Interviewer: The starting design is an antibody Fv with these heavy and light chains: VH: QVQLVQSGAEVKKPGASVKVSCKASGYTFTDYEISWVRQAPGQGLEWMGVIWTDGDTEYAQKLQGRVTMTTDTSTSTAYMELRSLRSDDTAVYYCARDQGFLLDVWGQGTTVTVSS VL: DIQMTQSPSSLSASVGDRVTITCRASEDVSSELSWYQQKPGKAPKLLIYAASILQTGVPSRFSGSGSGTDFTLTISSLQPEDFATYYCQQSHSHTTFGQGTKLEIK

Its target is an AlpA family phage regulatory protein from Acidithiobacillus: MDNRLLDVEALAPLLCLAPRTLYNKLCSDPTTLPPRVKVPGTRGPRWRMSDVQDWFEALPLDTRPADLAVPAKRPGRRRKTA

Here is the predicted structure of the unmutated complex.
């Protein structure tokens, strides 16, 4: 279990965002981001890596008709392990 | 529009307590924290502490033991109580809406004067 | 606690001047720094957060830069309404404000 703490500079690249974009989302629409954690003695936003990983695991697949129409390989075979 | 409105000016004697209120309107009160900041006459800003709406608090070390911050979510109001007042507690006291990395909306300030 | 030291403590300038105010942290605060403007008898007003992001409604003549321990607020062309006291604030460890920089009309 990876319980490292991340600040904006560490989280932004994991989301494929610039830090500025992540700050803008924190201000305008934080529901589109992984949940923050309270850290005693810290005011800036912080995340646990394990919560970020859980958030990634909960993202829905972007299922498109073309992707479903070509079963040359088993369709999107990711096991659900939650 | 987002607004924080504070209670009126207070004059106190040393050793007394003061409780300042901060009423929020124009936003969902439970989505944000409230920080308290004070400013002695002619001096800079001093952060006093922060309260989450779940009742968690963190106080500046200098004030630990003398300050209590509370909220009443049914009235969207934050409170700051400072006990055992001294003359150097004379200041303007501000509440501010806190997003963890910025203080974006401030109350108008409450002047507290502590004199013998 | 992280100490925040502003320079200069005060300065005089004319309308149209470029003004630079600096803020130094005693420890690395990453980009977790904000700038505020305060006019006499008024509450502070947020100008810049995350070292360089301009708050909505703040004129583009204000800009911020820096990371780590050294930060700068710049006003590119001073206007009459910019005469005020400016404060930096770190939010990396608890929060602390700089002592302020008073900007006066020359």
């Amino acid at each position: 279990m990876d319980n490292r703490l991340l600040d904006v500079e560490a989280l932004a690249p994991l989301l494929c965002l610039a830090p500025r974009t992540l700050y803008n989302k924190l201000c305008s629409d934080p529901t589109t981001l992984p949940p923050r954690v309270k850290v005693p003695g810290t005011r800036g936003p912080r995340w646990r890596m394990s919560d970020v990983q859980d958030w990634f695991e909960a993202l829905p697949l972007d299922t498109r008709p073309a992707d479903l129409a070509v079963p040359a390989k088993r369709p999107g075979r990711r096991r659900k392990t939650a | 529009q987002v607004q924080l409105v504070q209670s009126g000016a207070e004059v106190k004697k040393p050793g007394a307590s003061v409780k300042v209120s901060c009423k929020a309107s124009g936003y969902t009160f439970t989505d944000y924290e409230i920080s308290w900041v004070r400013q002695a006459p002619g001096q800079g800003l001093e952060w006093m502490g922060v309260i989450w709406t779940d009742g968690d608090t963190e106080y500046a070390q200098k004030l630990q033991g003398r300050v209590t911050m509370t909220t009443d979510t049914s009235t969207s109001t934050a409170y700051m109580e400072l006990r055992s007042l001294r003359s150097d507690d004379t200041a303007v006291y501000y509440c501010a809406r806190d997003q963890g990395f910025l203080l974006d909306v401030w109350g108008q300030g409450t002047t507290v004067t502590v004199s013998s | 606690d992280i100490q925040m030291t502003q320079s200069p403590s005060s300065l005089s300038a004319s309308v149209g001047d470029r003004v630079t105010i600096t803020c130094r942290a005693s420890e690395d605060v990453s980009s977790e720094l904000s700038w505020y403007q305060q006019k006499p008898g008024k509450a502070p007003k947020l100008l810049i957060y995350a070292a360089s992001i301009l708050q909505t409604g703040v004129p583009s003549r204000f800009s911020g830069s820096g990371s780590g321990t050294d930060f700068t607020l710049t006003i590119s062309s001073l206007q009459p309404e910019d005469f005020a006291t400016y404060y930096c604030q770190q939010s990396h460890s608890h929060t602390t404000f700089g002592q302020g920089t008073k900007l006066e009309i020359k």

How does the antibody sit on it?

Designer: Every structure and binding effect discussed here is computed, not measured. Numbering runs sequentially along each chain and follows no antibody scheme.

The antibody gathers around a basic target loop. Heavy E33 and D98 form salt bridges with target R43, heavy D54 and D56 with target K38, and light E32 with target R46. Both CDR3 loops hydrogen-bond to the target loop's backbone. Nearby, heavy F101 and light Y49, A50 and I53 rest against the target helix spanning R20 to C27.

Interviewer: The first trial is light S30->N + E32->L + S93->N. What happens?

Designer: Light E32 pairs with target R46, while the serines only graze the target, S30 at D7 and E9, and S93 at G41. The variant ranks far lower than the template, meaning the best design so far. No reliable pose emerges. Leucine cannot form the salt bridge, which may matter, but the mutations are not separated.

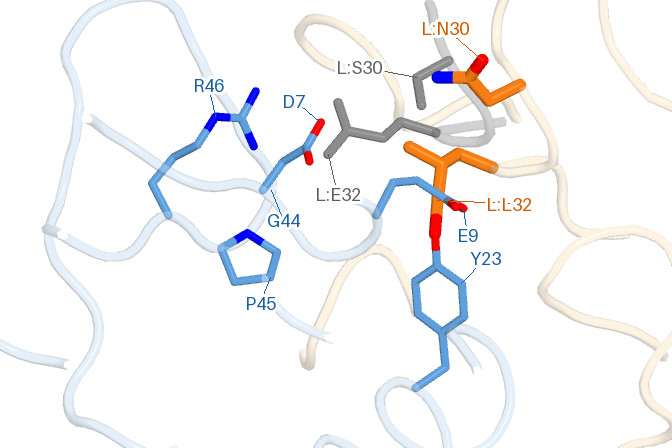
Light E32->L and S30->N beside target D7, E9 and R46, with old side chains gray, new ones orange and target residues blue. The close-ups each come from a single predicted structure, whose polar contacts are dashed; the discussion ignores those that don't recur across predictions.

Interviewer: What about light E32->T + Y49->F + H92->D?

Designer: Besides the partner of target R46, this changes framework Y49, which lies against target C27, and H92, which skims the target loop. It is a far poorer predicted binder, with no dependable placement. Losing the glutamate is again a suspect, though an unproven one.

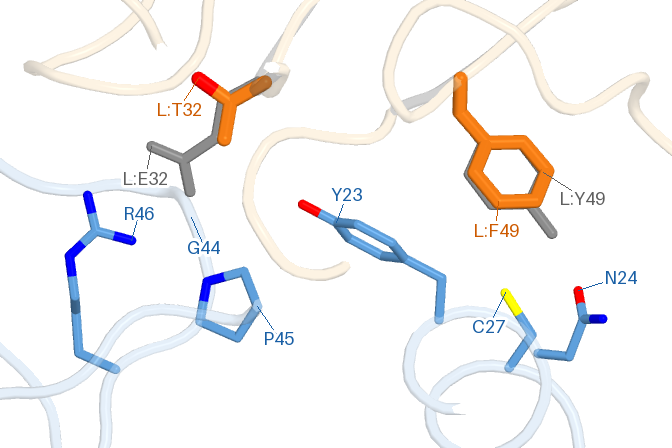
Light Y49->F and E32->T, laid onto the template's pose, near target Y23, C27 and R46.

Interviewer: And heavy F101->G + light E32->L + light S91->Q?

Designer: Heavy F101 nestles among target Y23, L26, C27 and P45. Light S91 bonds backbone to backbone with target R43 and G44, and light E32 holds target R46. The trial ranks far lower, and its pose is uncertain. Removing a large hydrophobic ring along with a salt bridge plausibly costs too much.

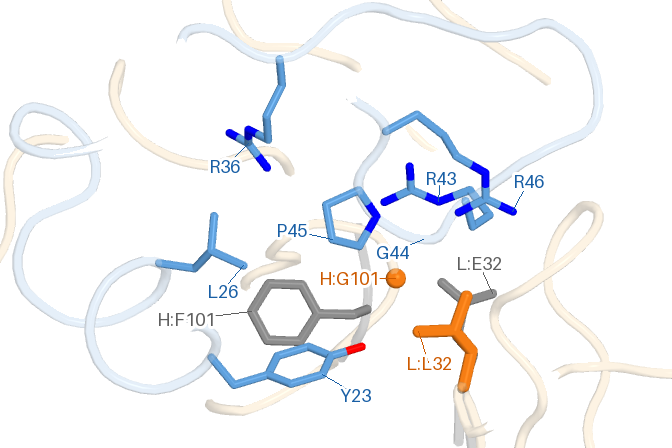
Heavy F101->G and light E32->L with target Y23, L26, P45 and R46.

Interviewer: How does heavy E33->D + light S31->K + light H94->T fare?

Designer: Heavy E33 pairs with target R43, light S31 brushes target E9, and light H94 rests on target G41 and bonds to its backbone. The ranking hardly moves, so the template stays. Aspartate keeps the salt bridge, threonine keeps the G41 contacts, and lysine only brushes E9. Light T95 gains packing on target R43 as heavy E58 loses it on target P40, perhaps an even trade.

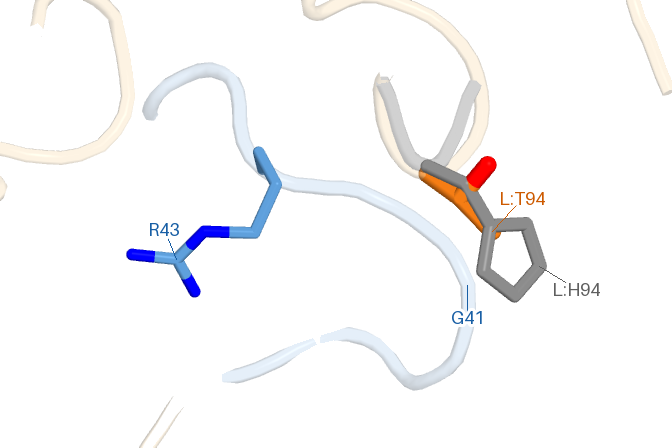
Light H94->T beside target G41 and R43.

Interviewer: What does light E32->D do alone?

Designer: It shortens the partner of target R46 by one carbon and keeps the charge. That is predicted to destabilize the complex greatly, leaving no trustworthy pose. Negative charge is evidently not enough here, and I infer that reach matters.

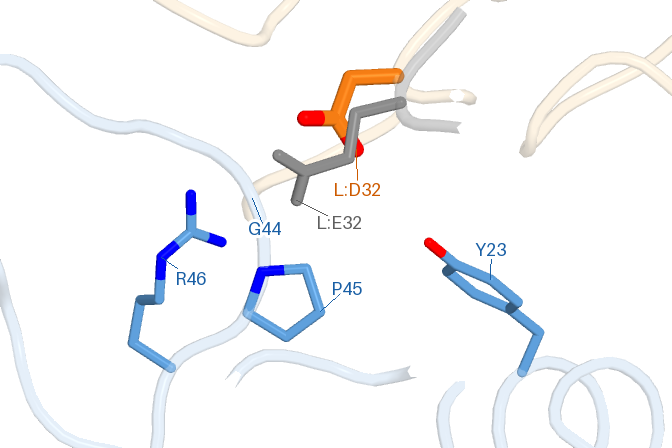
Light E32->D with target Y23, G44, P45 and R46.

Interviewer: And light S91->G?

Designer: The serine's backbone bonds to target R43 and G44. With glycine, the design ranks lower. The G44 bond survives but the R43 bond goes, and new hydrogen bonds from light Y49 to target N24 and light S52 to target R20 do not compensate. Glycine may loosen the binder's loop, since a side chain can shape the backbone that makes the contact.

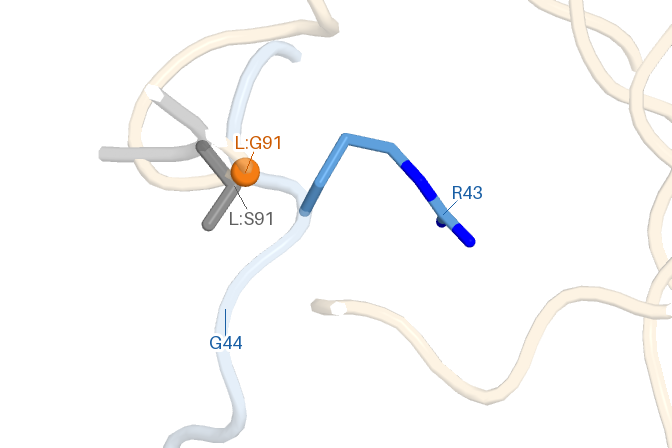
Light S91->G next to target R43 and G44.

Interviewer: What comes of light S31->I + I53->F + H94->G?

Designer: Light S31 is at the fringe of target E9, I53 lies on target R20 and Y23, and H94 sits on target G41. The result is a poorer predicted binder. Isoleucine packs against E9 and phenylalanine adds target P19, but glycine retains only the backbone bond to G41. Packing by heavy E58 on target P40 and light Y49 on target C27 also disappears, so the losses may outweigh the gains.

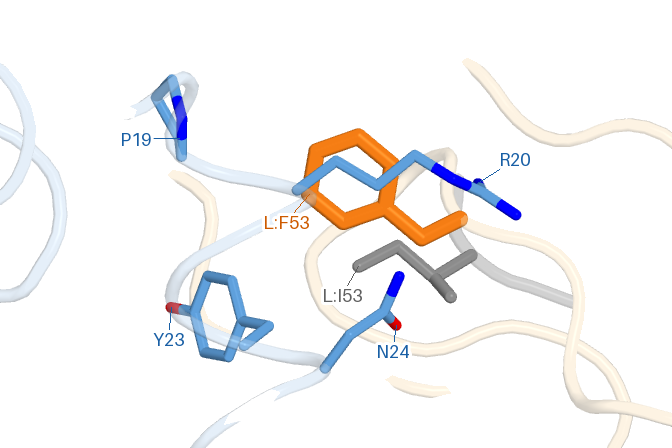
Light I53->F with target P19, R20, Y23 and N24.

Interviewer: What does light E32->Y do?

Designer: It gives up the salt bridge to target R46 for an aromatic ring. This is predicted to stabilize the complex, and it becomes the template. Tyrosine fits against target D7, V8, Y23, G44 and P45 and hydrogen-bonds to the backbones of V8 and P45. Light S30 and S31 gain hydrogen bonds to target D7 and E9, respectively. A long side chain with a polar tip can apparently serve here without a charge.

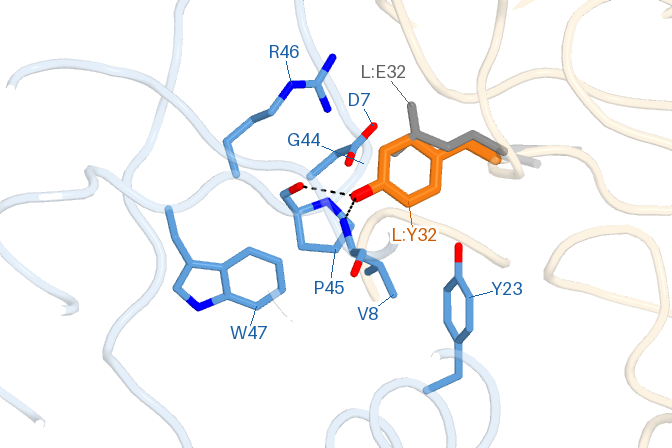
Light E32->Y among target D7, V8, Y23, P45 and R46.

Interviewer: On that template, what about light S31->K + S91->T + T95->P?

Designer: Light S31 now hydrogen-bonds to target E9 and Y23, S91 bonds to the backbone of target G44, and T95 has no persistent contact. The combination ranks higher and is carried forward. Lysine packs against E9, threonine makes backbone bonds to target R43 and G44, and proline leans on R43, although some contacts elsewhere fade. Threonine and proline may stiffen light CDR3 in a useful shape, but no single mutation can take the credit.

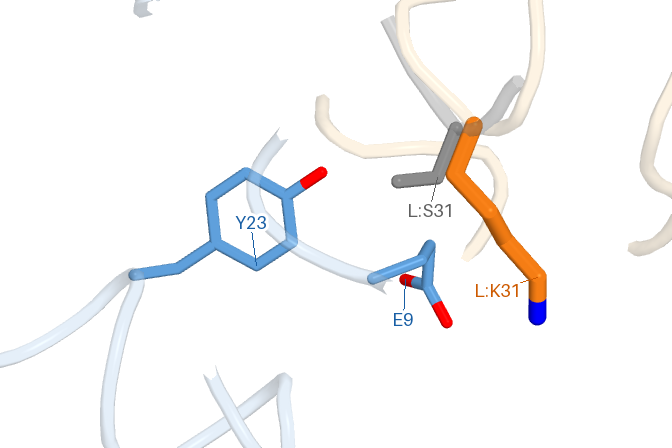
Light S31->K beside target E9 and Y23.

Interviewer: Next is heavy Q99->I + heavy L102->K + light Y32->E. How does it compare?

Designer: Heavy Q99 grazes target L26, C27, R36 and R43, and heavy L102 grazes C27. Light Y32 has its broad contact around target V8 and P45. The variant is a better predicted binder and becomes the template. The backbone of heavy I99 hydrogen-bonds to target R36, while heavy K102 stays peripheral. Light E32 regains target R46, though it sits near the like charge of target D7. The heavy mutations may offset the lost tyrosine packing, so this does not show that glutamate beats tyrosine.

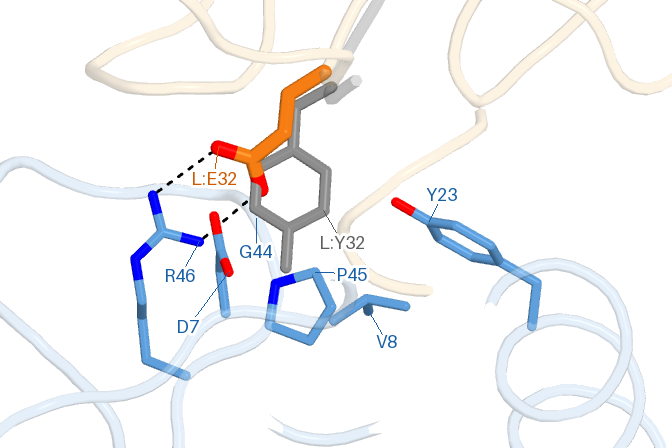
Light Y32->E with target D7, V8, P45 and R46.

Interviewer: And heavy D54->N + light E32->P + light T91->I?

Designer: Heavy D54 pairs with target K38, light E32 pairs with target R46, and light T91 bonds to the backbone of target G44. This trial ranks far lower. Those interactions all vanish, and the replacements scarcely reach the target. Their combined loss probably explains the drop.

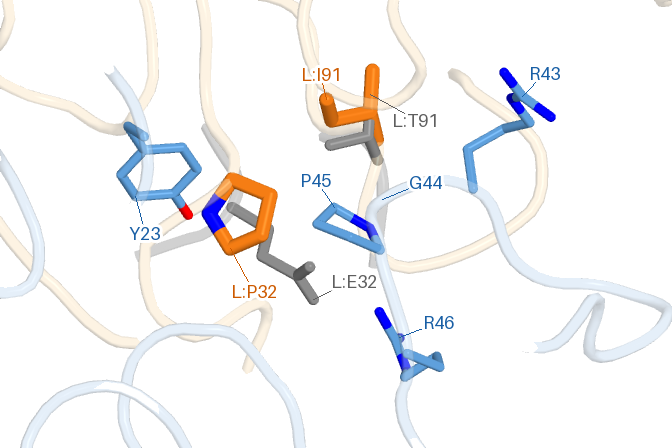
Light T91->I and E32->P near target Y23, R43, G44 and R46.

Interviewer: What about Y32->F on the heavy chain?

Designer: That tyrosine only just meets target C27. Predicted binding is about the same, and the template is kept. Phenylalanine makes no lasting contact, suggesting that the hydroxyl contributes little.

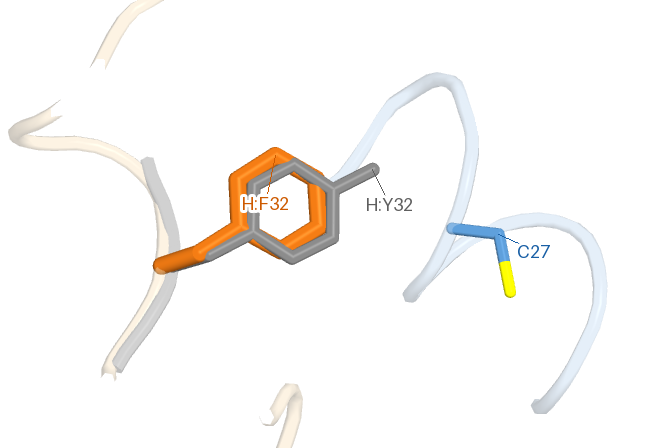
Heavy Y32->F near target C27.

Interviewer: How does heavy W52->F + heavy D54->N + light S30->E do?

Designer: Heavy W52 lies against target K38 while heavy D54 pairs with its charge, and light S30 skirts target D7 and E9. The set is predicted to destabilize the complex severely, and no pose is convincing. It may both weaken the hold on K38 and push an acid toward other acids.

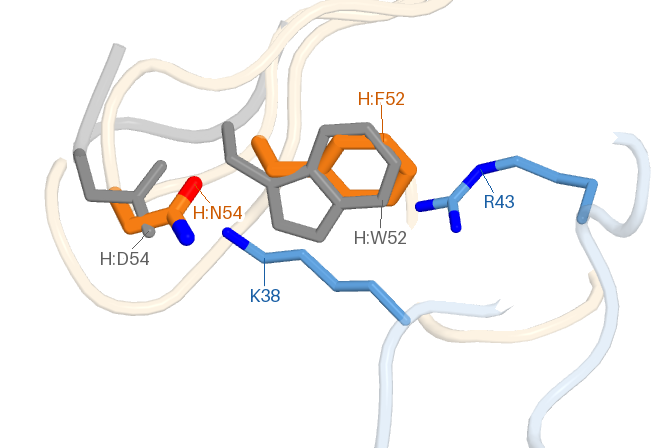
Heavy W52->F and D54->N, laid onto the template's pose, with target K38 and R43.

Interviewer: And light E32->H + H92->N + P95->E?

Designer: Light E32 and H92 both engage target R46, and P95 rests on target R43. The variant is a much poorer predicted binder. Yet histidine hydrogen-bonds to target D7, asparagine bonds to R43 and R46, and the new glutamate pairs with R43. Those gains do not explain the result. Losing the R46 salt bridge, proline's rigidity and the light T91 bond to target G44 may count for more.

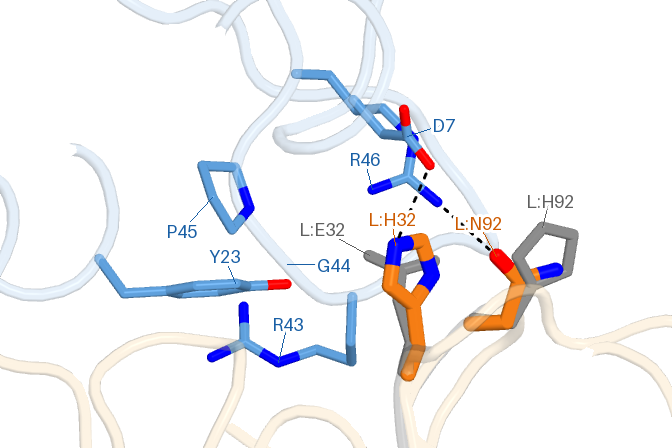
Light H92->N and E32->H beside target D7, R43 and R46.

Interviewer: What does heavy G100->A change?

Designer: The glycine makes only glancing contact with target R43, G44 and P45. Alanine ranks about level and is not adopted. It packs against G44 and P45, but heavy E33 loses its packing on R43 and heavy I99 its bond to target R36, which may cancel the gain.

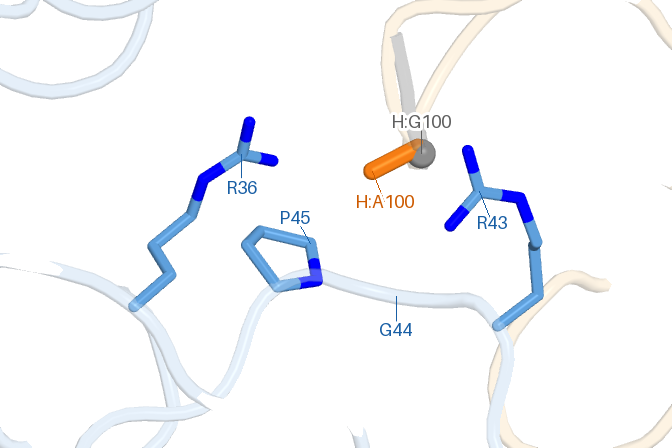
Heavy G100->A with target R36, R43, G44 and P45.

Interviewer: How about heavy Y32->D + heavy D56->A + light I53->L?

Designer: Heavy Y32 brushes target C27, heavy D56 packs and pairs with target K38, and light I53 covers target R20 and Y23. The design ranks lower. Leucine preserves the helix contacts, aspartate has no steady partner, and alanine hardly reaches K38. The missing salt bridge is a likely cause, though it is not isolated.

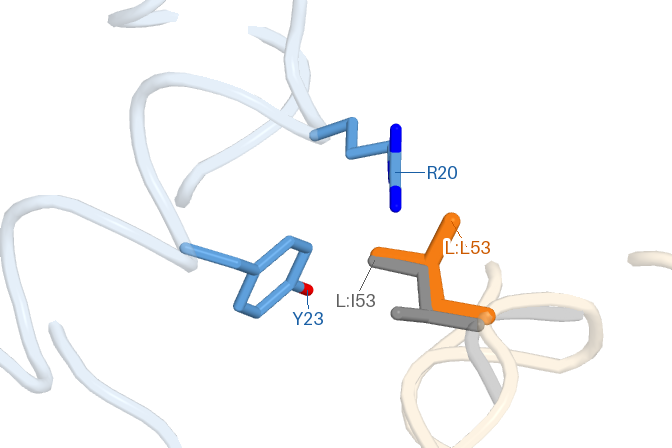
Light I53->L against target R20 and Y23.

Interviewer: And heavy V50->Q + G100->H + F101->I?

Designer: Heavy V50 touches target R43, G100 skims the target loop, and F101 spans target Y23, L26, C27 and P45. These mutations are predicted to destabilize the complex. Glutamine still meets R43, and histidine packs on R43 and P45 and bonds to the R43 backbone, but isoleucine misses C27. The smaller side chain may fill that patch less well, or histidine may crowd the loop.

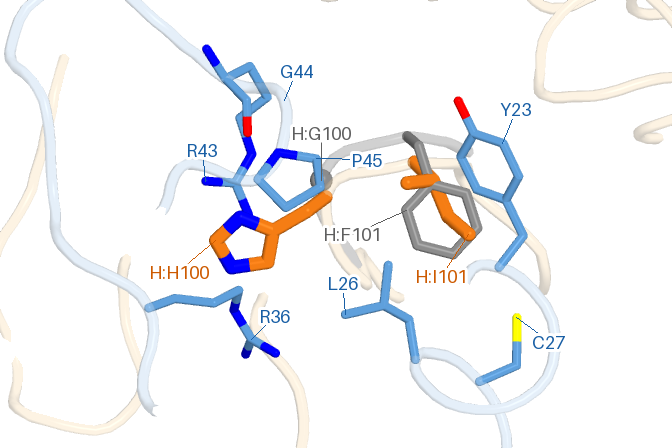
Heavy F101->I and G100->H with target Y23, L26, C27, R43 and P45.

Interviewer: What about light H94->T by itself?

Designer: The histidine rests on target G41 and shares a backbone hydrogen bond with it. The ranking is essentially unchanged, so the template stays. Threonine loses the packing but keeps the bond, suggesting that the ring is dispensable.

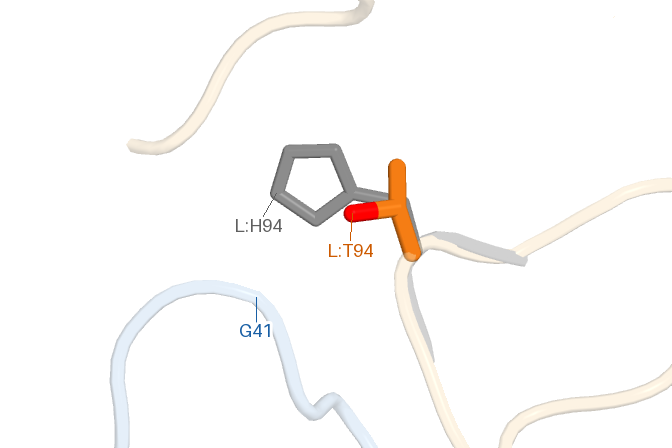
Light H94->T beside target G41.

Interviewer: Which design is best overall?

Designer: The one carrying heavy Q99->I + L102->K and light S31->K + S91->T + T95->P, with light position 32 back at glutamate. It ranks far higher than the start, and its interface is predicted with confidence.

Its sequences are: VH: QVQLVQSGAEVKKPGASVKVSCKASGYTFTDYEISWVRQAPGQGLEWMGVIWTDGDTEYAQKLQGRVTMTTDTSTSTAYMELRSLRSDDTAVYYCARDIGFKLDVWGQGTTVTVSS VL: DIQMTQSPSSLSASVGDRVTITCRASEDVSKELSWYQQKPGKAPKLLIYAASILQTGVPSRFSGSGSGTDFTLTISSLQPEDFATYYCQQTHSHPTFGQGTKLEIK

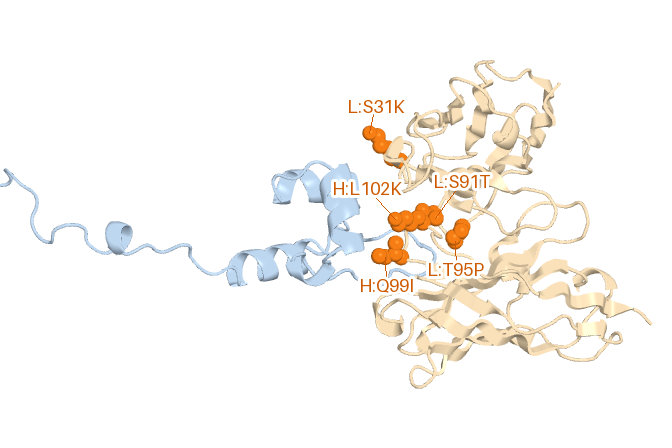
The whole final complex, with the target pale blue, the binder pale orange and side chains that differ from the start as orange spheres.

Interviewer: So what does this target want from a binder?

Designer: The predictions favor acids backed by packing around its basic loop. Target K38 takes heavy D54 and D56 beside W52, while target R43 takes heavy E33 and D98, with heavy V50 and light P95 alongside. Light position 32 seems to need reach and a suitable polar tip, either glutamate for target R46 or tyrosine for the neighboring surface.

They also favor a light CDR3 that bonds to the target backbone from G41 to G44, with T91 and P95 arriving as part of a group. The target helix suits hydrophobic cover from heavy F101 and light I53, and light position 94 accepts histidine or threonine.

They argue against aspartate at light 32 and glycine at light 91. Less certainly, because those mutations come in combinations, they discourage removing the acids around target K38 or shrinking heavy F101. Extra contacts gained by disturbing these positions are no assurance of a better predicted binder.